User: The target is a site-specific integrase from Gammaproteobacteria.

Target sequence: MALNHTRIINAKPREKAYKLADEKGLFLYVTPKGGTYWRMKYRFGGKEKLLALGVYPDVSLAKARDKRDESRKLLADGIDPGEYQSHEESRA

Starting nanobody, numbered sequentially like the target: QVQLQESGGGLVQAGGSLRLSCAVSGISVGFSIMYWYRQAPGKQRELVAIILDFGIIEYADSAKGRFTISRDNTKNTVYLQMDNLKPEDTAVYYCNADSDGEDYWGQGTQVTVSS

Structure prediction before any mutation:
């Protein structure tokens, strides 16, 4: 099920954190205090992994999807996007 | 096979400190949403603190500024440092994990704060 802008702006905090799922492993966490965090769930080397893609609304739905698609391209090439992201940060 | 074991509770005077630990097996605390809850006699269980993946942290208003949640991924353990304790903090404290929609609870540890 694809996420949309209306679902995001109408999402209300709950007693526990919950997910608003998009596609291809992308979702938005909604926290009890109203925090909204983009994540991508993926598998690499037989292990389930998470990638942090930023904070809504600084990172929009469209931007989060772009980041997911870039990460999925790395996965298709056999590159762990979590390791790639760490290498880019280390070089700074 | 998932187990959560709280420890570190006890009796302490008002103004004192305690550090609670939650040792976890069967799931990774680094990929789970970890919560501390508490329940005083005759009251509903209430959220105290939450730590998400990547270290995102939130506190209940009653805990803000006095309690600190933290995580040690190498020991697969979550902590709650409780400072400046008050008698109203007296409760059973529970560790809770949400791992991909599966909900796991510890047995709880008693904290008693004397005036």

Expert: All structures and outcomes here are computed predictions, not measurements.

User: What does Y35D+F54W do to the binder?

Expert: Tyr35 touches target Lys16 and hydrogen-bonds to Ala17's backbone; Phe54 rests against target Arg39, Leu50, Leu51 and Ala52. Predicted binding is much weaker. No reliable pose emerges, and either change could be responsible.

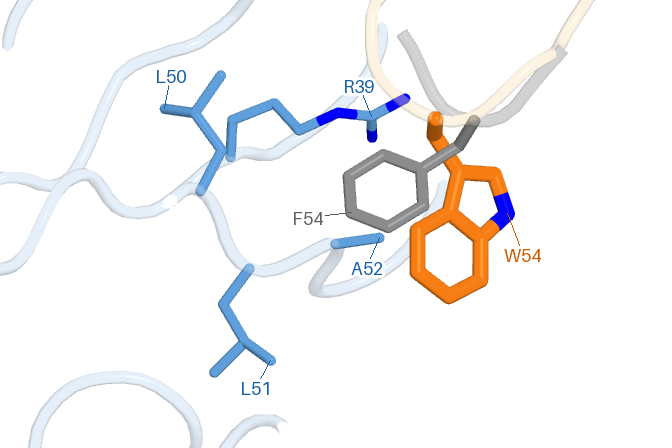
F54W near target Arg39 and Leu50 to Ala52, with the old side chain gray, the new orange and the target blue. Only one of the repeated predictions is pictured each time, with dashes for its possible hydrogen bonds; the text counts only contacts that most of the models share.

User: And I56N+D103S?

Expert: Ile56 touches target Tyr37, and Asp103 forms a salt bridge with target Lys16. The modelled interface improves, making this the running best. Asn56 keeps its contact and hydrogen-bonds to target Arg39, while Lys16 bonds to binder Ser103 and pairs with binder Asp98. Either polar rearrangement may help.

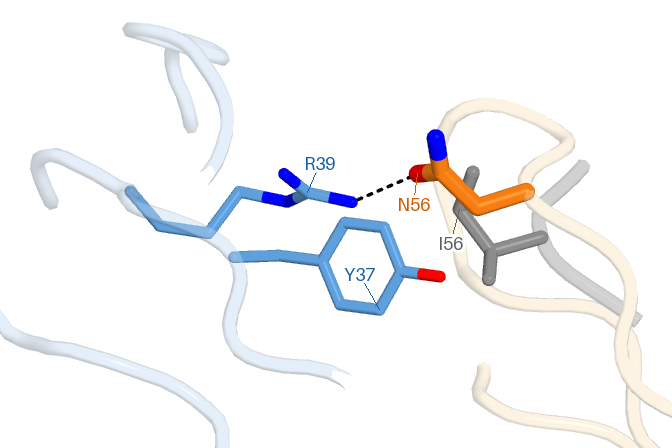
I56N beside target Tyr37 and Arg39.

User: What about adding V29F+F31L?

Expert: Neither old residue contacts the target consistently. This mutant is predicted to bind better, and both changes carry forward. Leu31 reaches target Glu48, Lys49 and Leu50, possibly extending the interface. Phe29 makes no lasting contact but could influence loop shape.

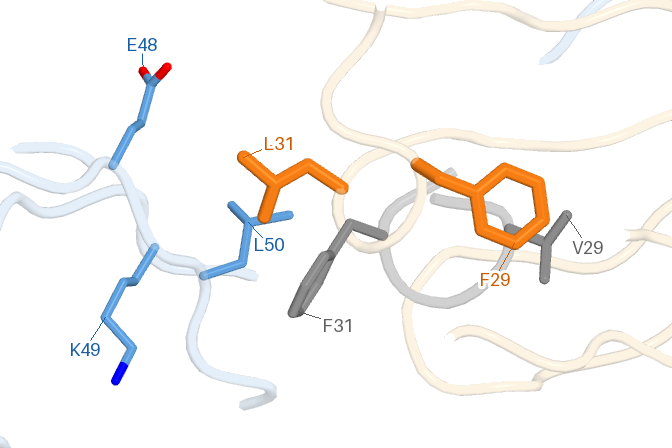
V29F+F31L with target Glu48, Lys49 and Leu50.

User: How does L52G+E58Y fare?

Expert: Leu52 touches target Thr31 and Tyr37; Glu58 hydrogen-bonds to target Thr31 and the backbone of Lys33 and Gly35. The modelled interface deteriorates sharply, with no dependable pose. Glycine may remove packing, and tyrosine may disrupt those bonds.

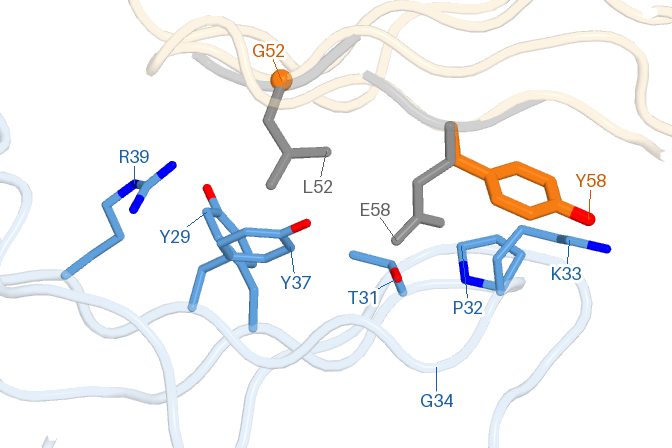
L52G+E58Y overlaid on the earlier pose, near target Thr31, Lys33 and Tyr37.

User: And I33L+L52F?

Expert: Ile33 lies against target Tyr29, and Leu52 against target Thr31 and Tyr37. Predicted binding is far weaker, and the pose is uncertain. Both positions stay hydrophobic, suggesting that shape or size matters.

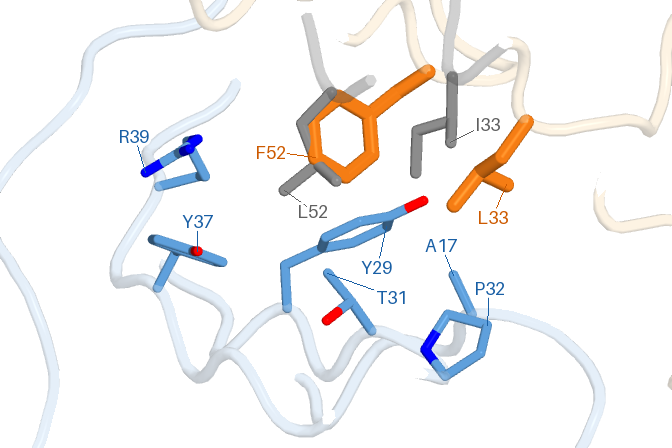
I33L+L52F near target Tyr29, Thr31 and Tyr37.

User: What happens with L31R+F54W?

Expert: Leu31 and Phe54 together cover the target strand from Glu48 to Ala52. The mutant is predicted to bind much worse and finds no convincing placement. Tryptophan may be too bulky, or arginine unwelcome near target Lys49.

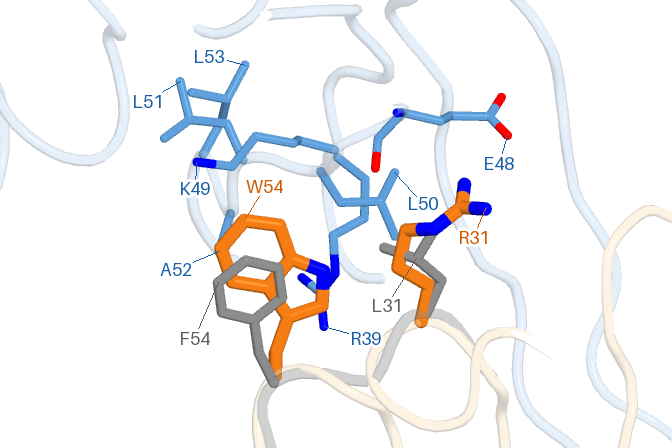
L31R+F54W overlaid on the earlier pose, along target Glu48 to Leu53.

User: And L52S+F54Y?

Expert: Leu52 meets target Thr31 and Tyr37; Phe54 meets target Arg39 and Leu50 to Ala52. Predicted binding is much weaker. In a different pose, Ser52 retains only Tyr37, while Tyr54 touches target Ala52 to Gly54 and hydrogen-bonds to Lys67. The original hydrophobic pair probably helps position the binder.

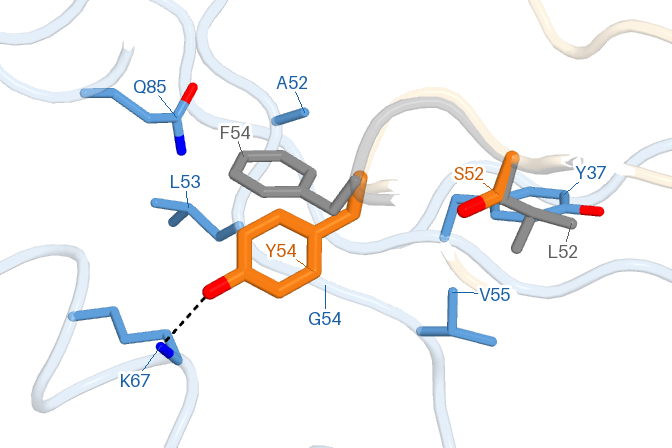
L52S+F54Y near target Tyr37, Ala52 and Lys67, with the old binder overlaid on the new pose.

User: What about L31S+N96S?

Expert: Leu31 touches target Glu48 to Leu50, and Asn96 hydrogen-bonds to target Lys16. Predicted binding is about the same, so the running best stands. Ser96 preserves the bond, but Ser31 loses steady contact, suggesting that leucine's packing is dispensable here.

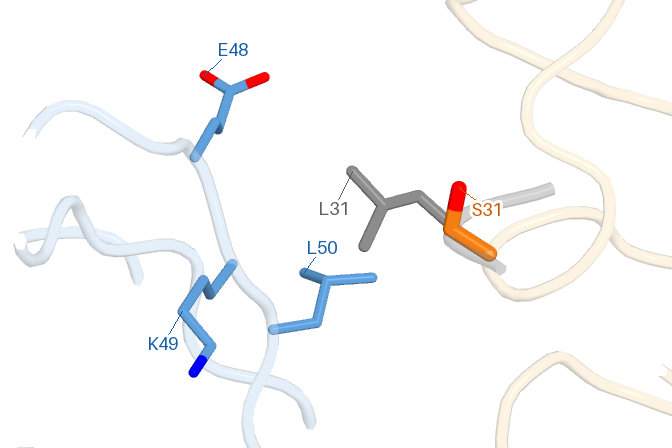
L31S beside target Glu48, Lys49 and Leu50.

User: And G30S+N56I?

Expert: Gly30 has no stable contact; Asn56 touches target Tyr37 and bonds to target Arg39. The modelled interface holds level, and neither change is kept. Ser30 adds no contact, and Ile56 keeps only the packing. The lost bond may be minor, or offset by a new one between binder Tyr37 and target Glu15.

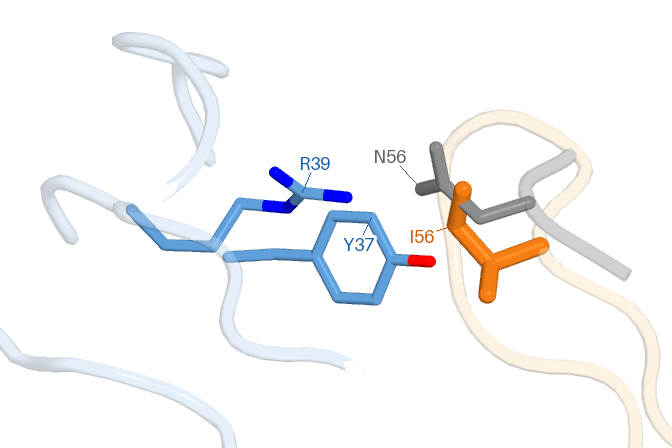
N56I beside target Tyr37 and Arg39.

User: How about N56I+S99Y?

Expert: Asn56 contacts target Tyr37 and Arg39, while Ser99 has no regular partner. Predicted binding is essentially unchanged, leaving the running best in place. Ile56 again loses the Arg39 bond, and Tyr99 hydrogen-bonds to target Glu48 without evident net benefit.

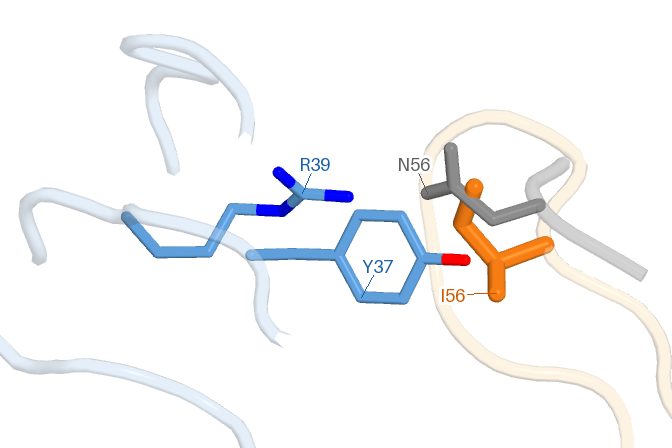
N56I with target Tyr37 and Arg39.

User: What does Y35E+D98Y do?

Expert: Tyr35 lies against target Lys16, with which Asp98 forms a salt bridge. The modelled interface deteriorates greatly. Glu35 keeps only the bond to target Ala17's backbone, and Tyr98 touches target Ala17, Tyr18 and Tyr29. Binder Asn96 also releases Lys16, so stripping that lysine of partners is a likely cause.

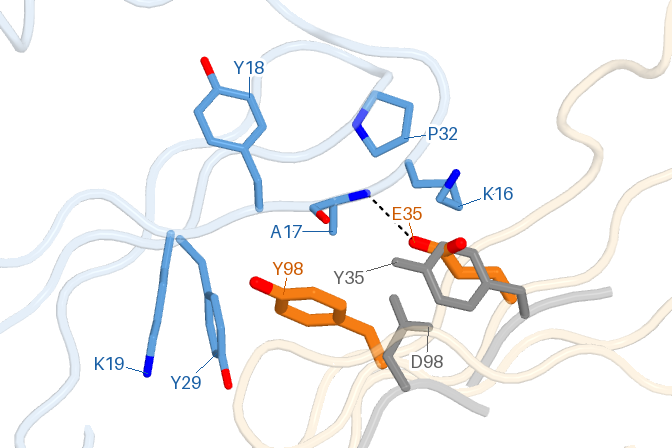
Y35E+D98Y around target Lys16, Ala17, Tyr18 and Tyr29.

User: And F54G+N56I?

Expert: Phe54 covers target Arg39 and Leu50 to Ala52; Asn56 contacts target Tyr37 and Arg39. This mutant is predicted to bind far worse. Gly54 has no lasting contact, while Ile56 still touches Tyr37. Since N56I is tolerated in other pairings, losing the aromatic ring is the likelier cause.

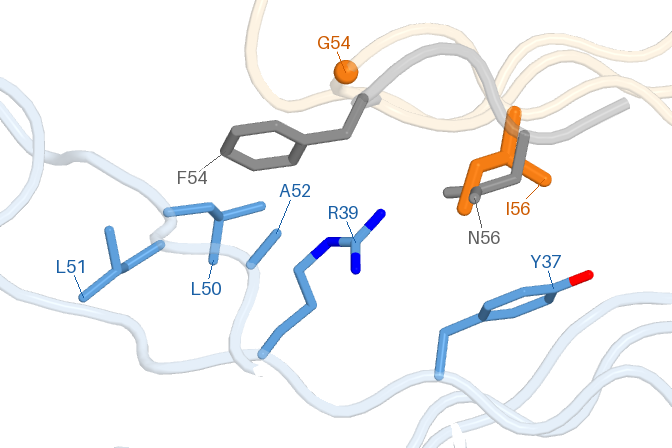
F54G+N56I near target Tyr37, Arg39 and Leu50 to Ala52.

User: What about I50L+I57T?

Expert: Ile50 touches target Pro32, and Ile57 has no steady partner. Predicted binding is stronger, giving a new running best. Binder Leu50 still meets Pro32, Thr57 adds no contact, and binder Tyr37 bonds to target Glu15. A subtle reseating is possible, but the contacts do not clearly explain the gain.

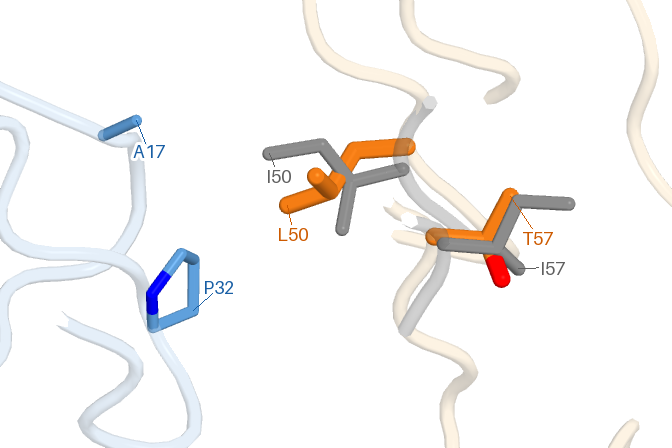
I50L+I57T with target Ala17 and Pro32.

User: And L50I+D53E?

Expert: Binder Leu50 touches target Pro32; Asp53 hydrogen-bonds to target Tyr29 and forms a salt bridge with target Arg39. The modelled interface deteriorates. Those interactions survive, but Glu53 packs less against Arg39 and the bond to target Glu15 disappears. Either the longer acid or the reversion could be responsible.

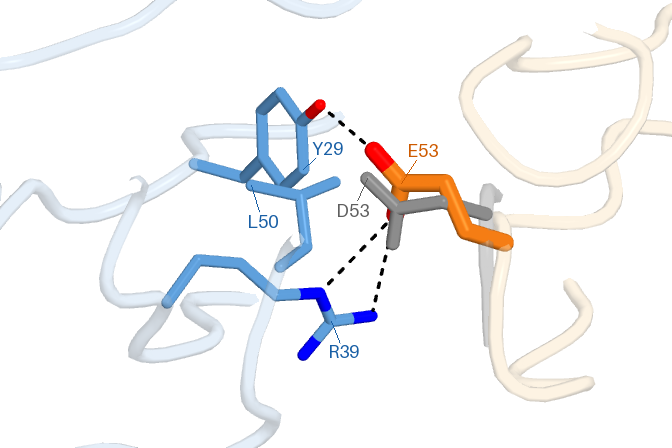
D53E among target Tyr29, Arg39 and Leu50.

User: How does L31Y+N56V fare?

Expert: Leu31 spans target Glu48 to Leu50; Asn56 contacts target Tyr37 and Arg39. Predicted binding is much weaker. Of these partners, Tyr31 retains only Leu50 and Val56 only Tyr37. Given the tolerance for Ile56, a poorly fitting ring at binder position 31 seems the likelier problem.

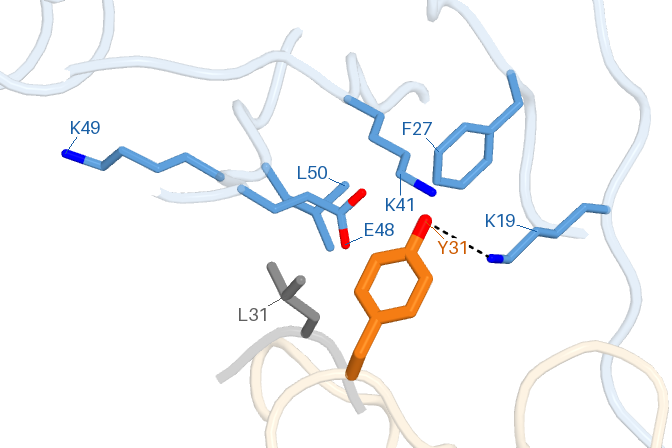
L31Y near target Lys41 and Glu48 to Leu50.

User: And L31Y+Y35W?

Expert: Leu31 lies along target Glu48 to Leu50, and Tyr35 engages target Lys16 and Ala17. The modelled interface deteriorates severely. Tyr31 loses Glu48, while Trp35 touches target Lys16, Ala17 and Pro32 without the backbone bond. Extra bulk at either site may spoil the fit.

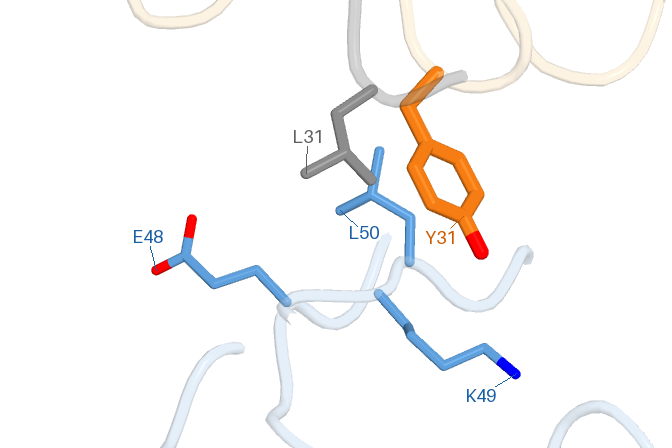
L31Y beside target Glu48, Lys49 and Leu50.

User: What about L31T+D98T?

Expert: Leu31 contacts target Glu48 to Leu50, and Asp98 pairs with target Lys16. The mutant is predicted to bind worse. Thr31 loses Glu48, and Thr98 replaces the salt bridge with a hydrogen bond. Because Ser31 is tolerated, the lost charge may matter more.

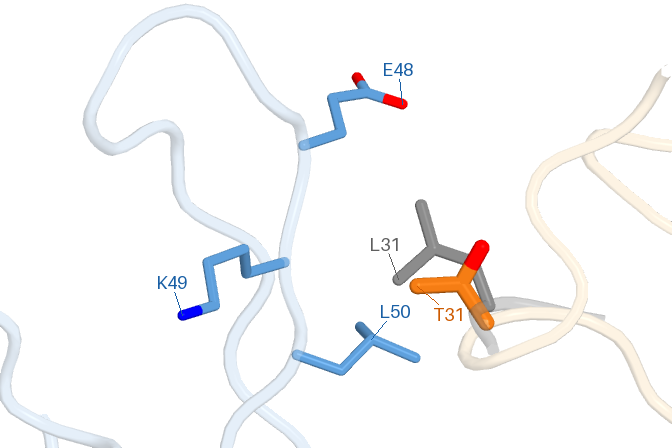
L31T beside target Glu48, Lys49 and Leu50.

User: And F54W+E58Y?

Expert: Phe54 rests on target Arg39 and Leu50 to Ala52; Glu58 bonds to target Thr31 and Lys33's backbone. Predicted binding is far weaker, with no trustworthy pose. Both larger side chains may fit badly, though neither is tested alone.

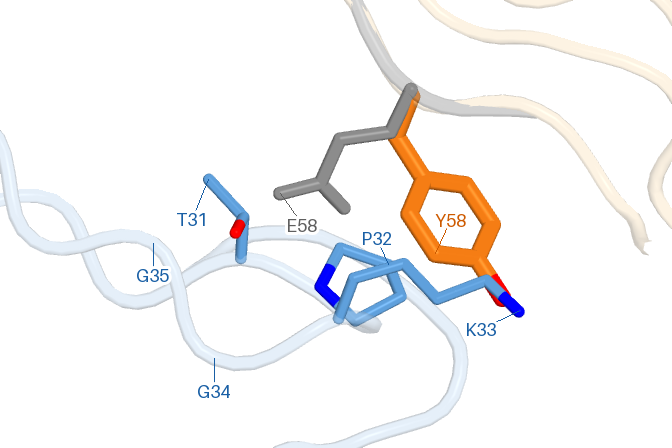
E58Y overlaid on the earlier pose, beside target Thr31 to Gly35.

User: What does N56D+E58Q do?

Expert: Asn56 hydrogen-bonds to target Arg39, and Glu58 to target Thr31 and Lys33's backbone. The modelled interface deteriorates. Asp56 gains a salt bridge with Arg39, and Gln58 keeps both bonds but packs less against Thr31. The contacts leave the cause unclear, although losing negative charge near Lys33 could contribute.

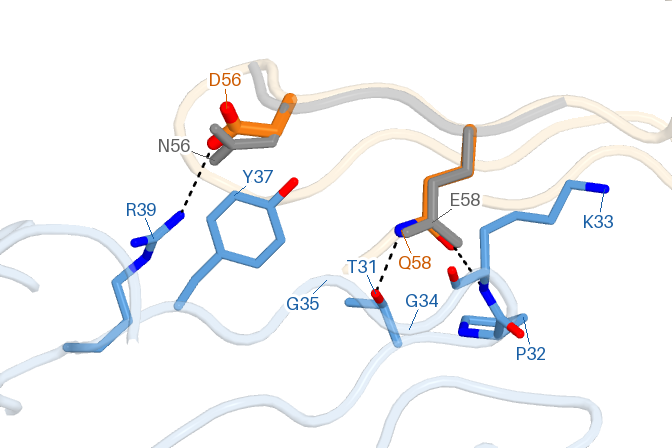
N56D+E58Q near target Thr31, Lys33, Tyr37 and Arg39.

User: Which design is best overall, and what does this target want?

Expert: The best carries V29F+F31L+I50L+I56N+I57T+D103S and is predicted to bind far better than the start, with a confidently modelled interface.

Its sequence: QVQLQESGGGLVQAGGSLRLSCAVSGISFGLSIMYWYRQAPGKQRELVALILDFGNTEYADSAKGRFTISRDNTKNTVYLQMDNLKPEDTAVYYCNADSDGESYWGQGTQVTVSS

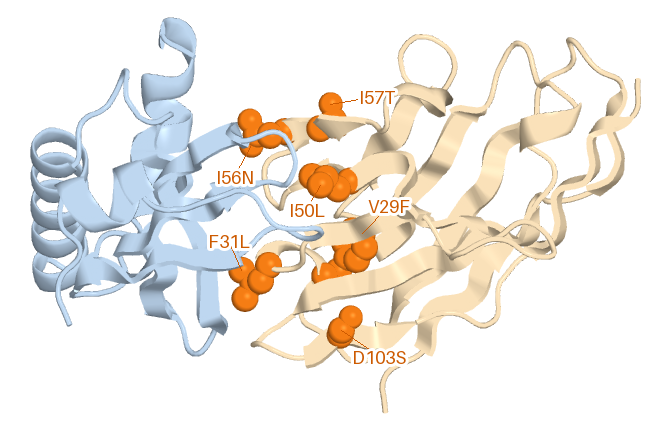
The final complex, with the target pale blue, the binder pale orange and side chains differing from the start as orange spheres.

The predictions favor closely fitted hydrophobic side chains on the target's strands: binder Phe54 against target Arg39 and Leu50 to Ala52, binder Leu52 against target Tyr29, Thr31 and Tyr37, and binder Ile33 against target Tyr29. Binder Leu50 sits on the target's loop residue Pro32.

Around these, they favor well-placed polar partners: binder Asp53 for target Arg39, binder Glu58 for target Thr31 and Lys33's backbone, and binder Tyr35 and Asp98 for target Lys16. Binder position 31 accepts leucine or serine, and 56 accepts asparagine or isoleucine.

They disfavor removing or enlarging the binder's Phe54 ring, resizing Leu52, replacing Tyr35, placing tyrosine at 31 or 58, and neutralizing Asp98. Because the changes come in pairs, these individual preferences remain inferences.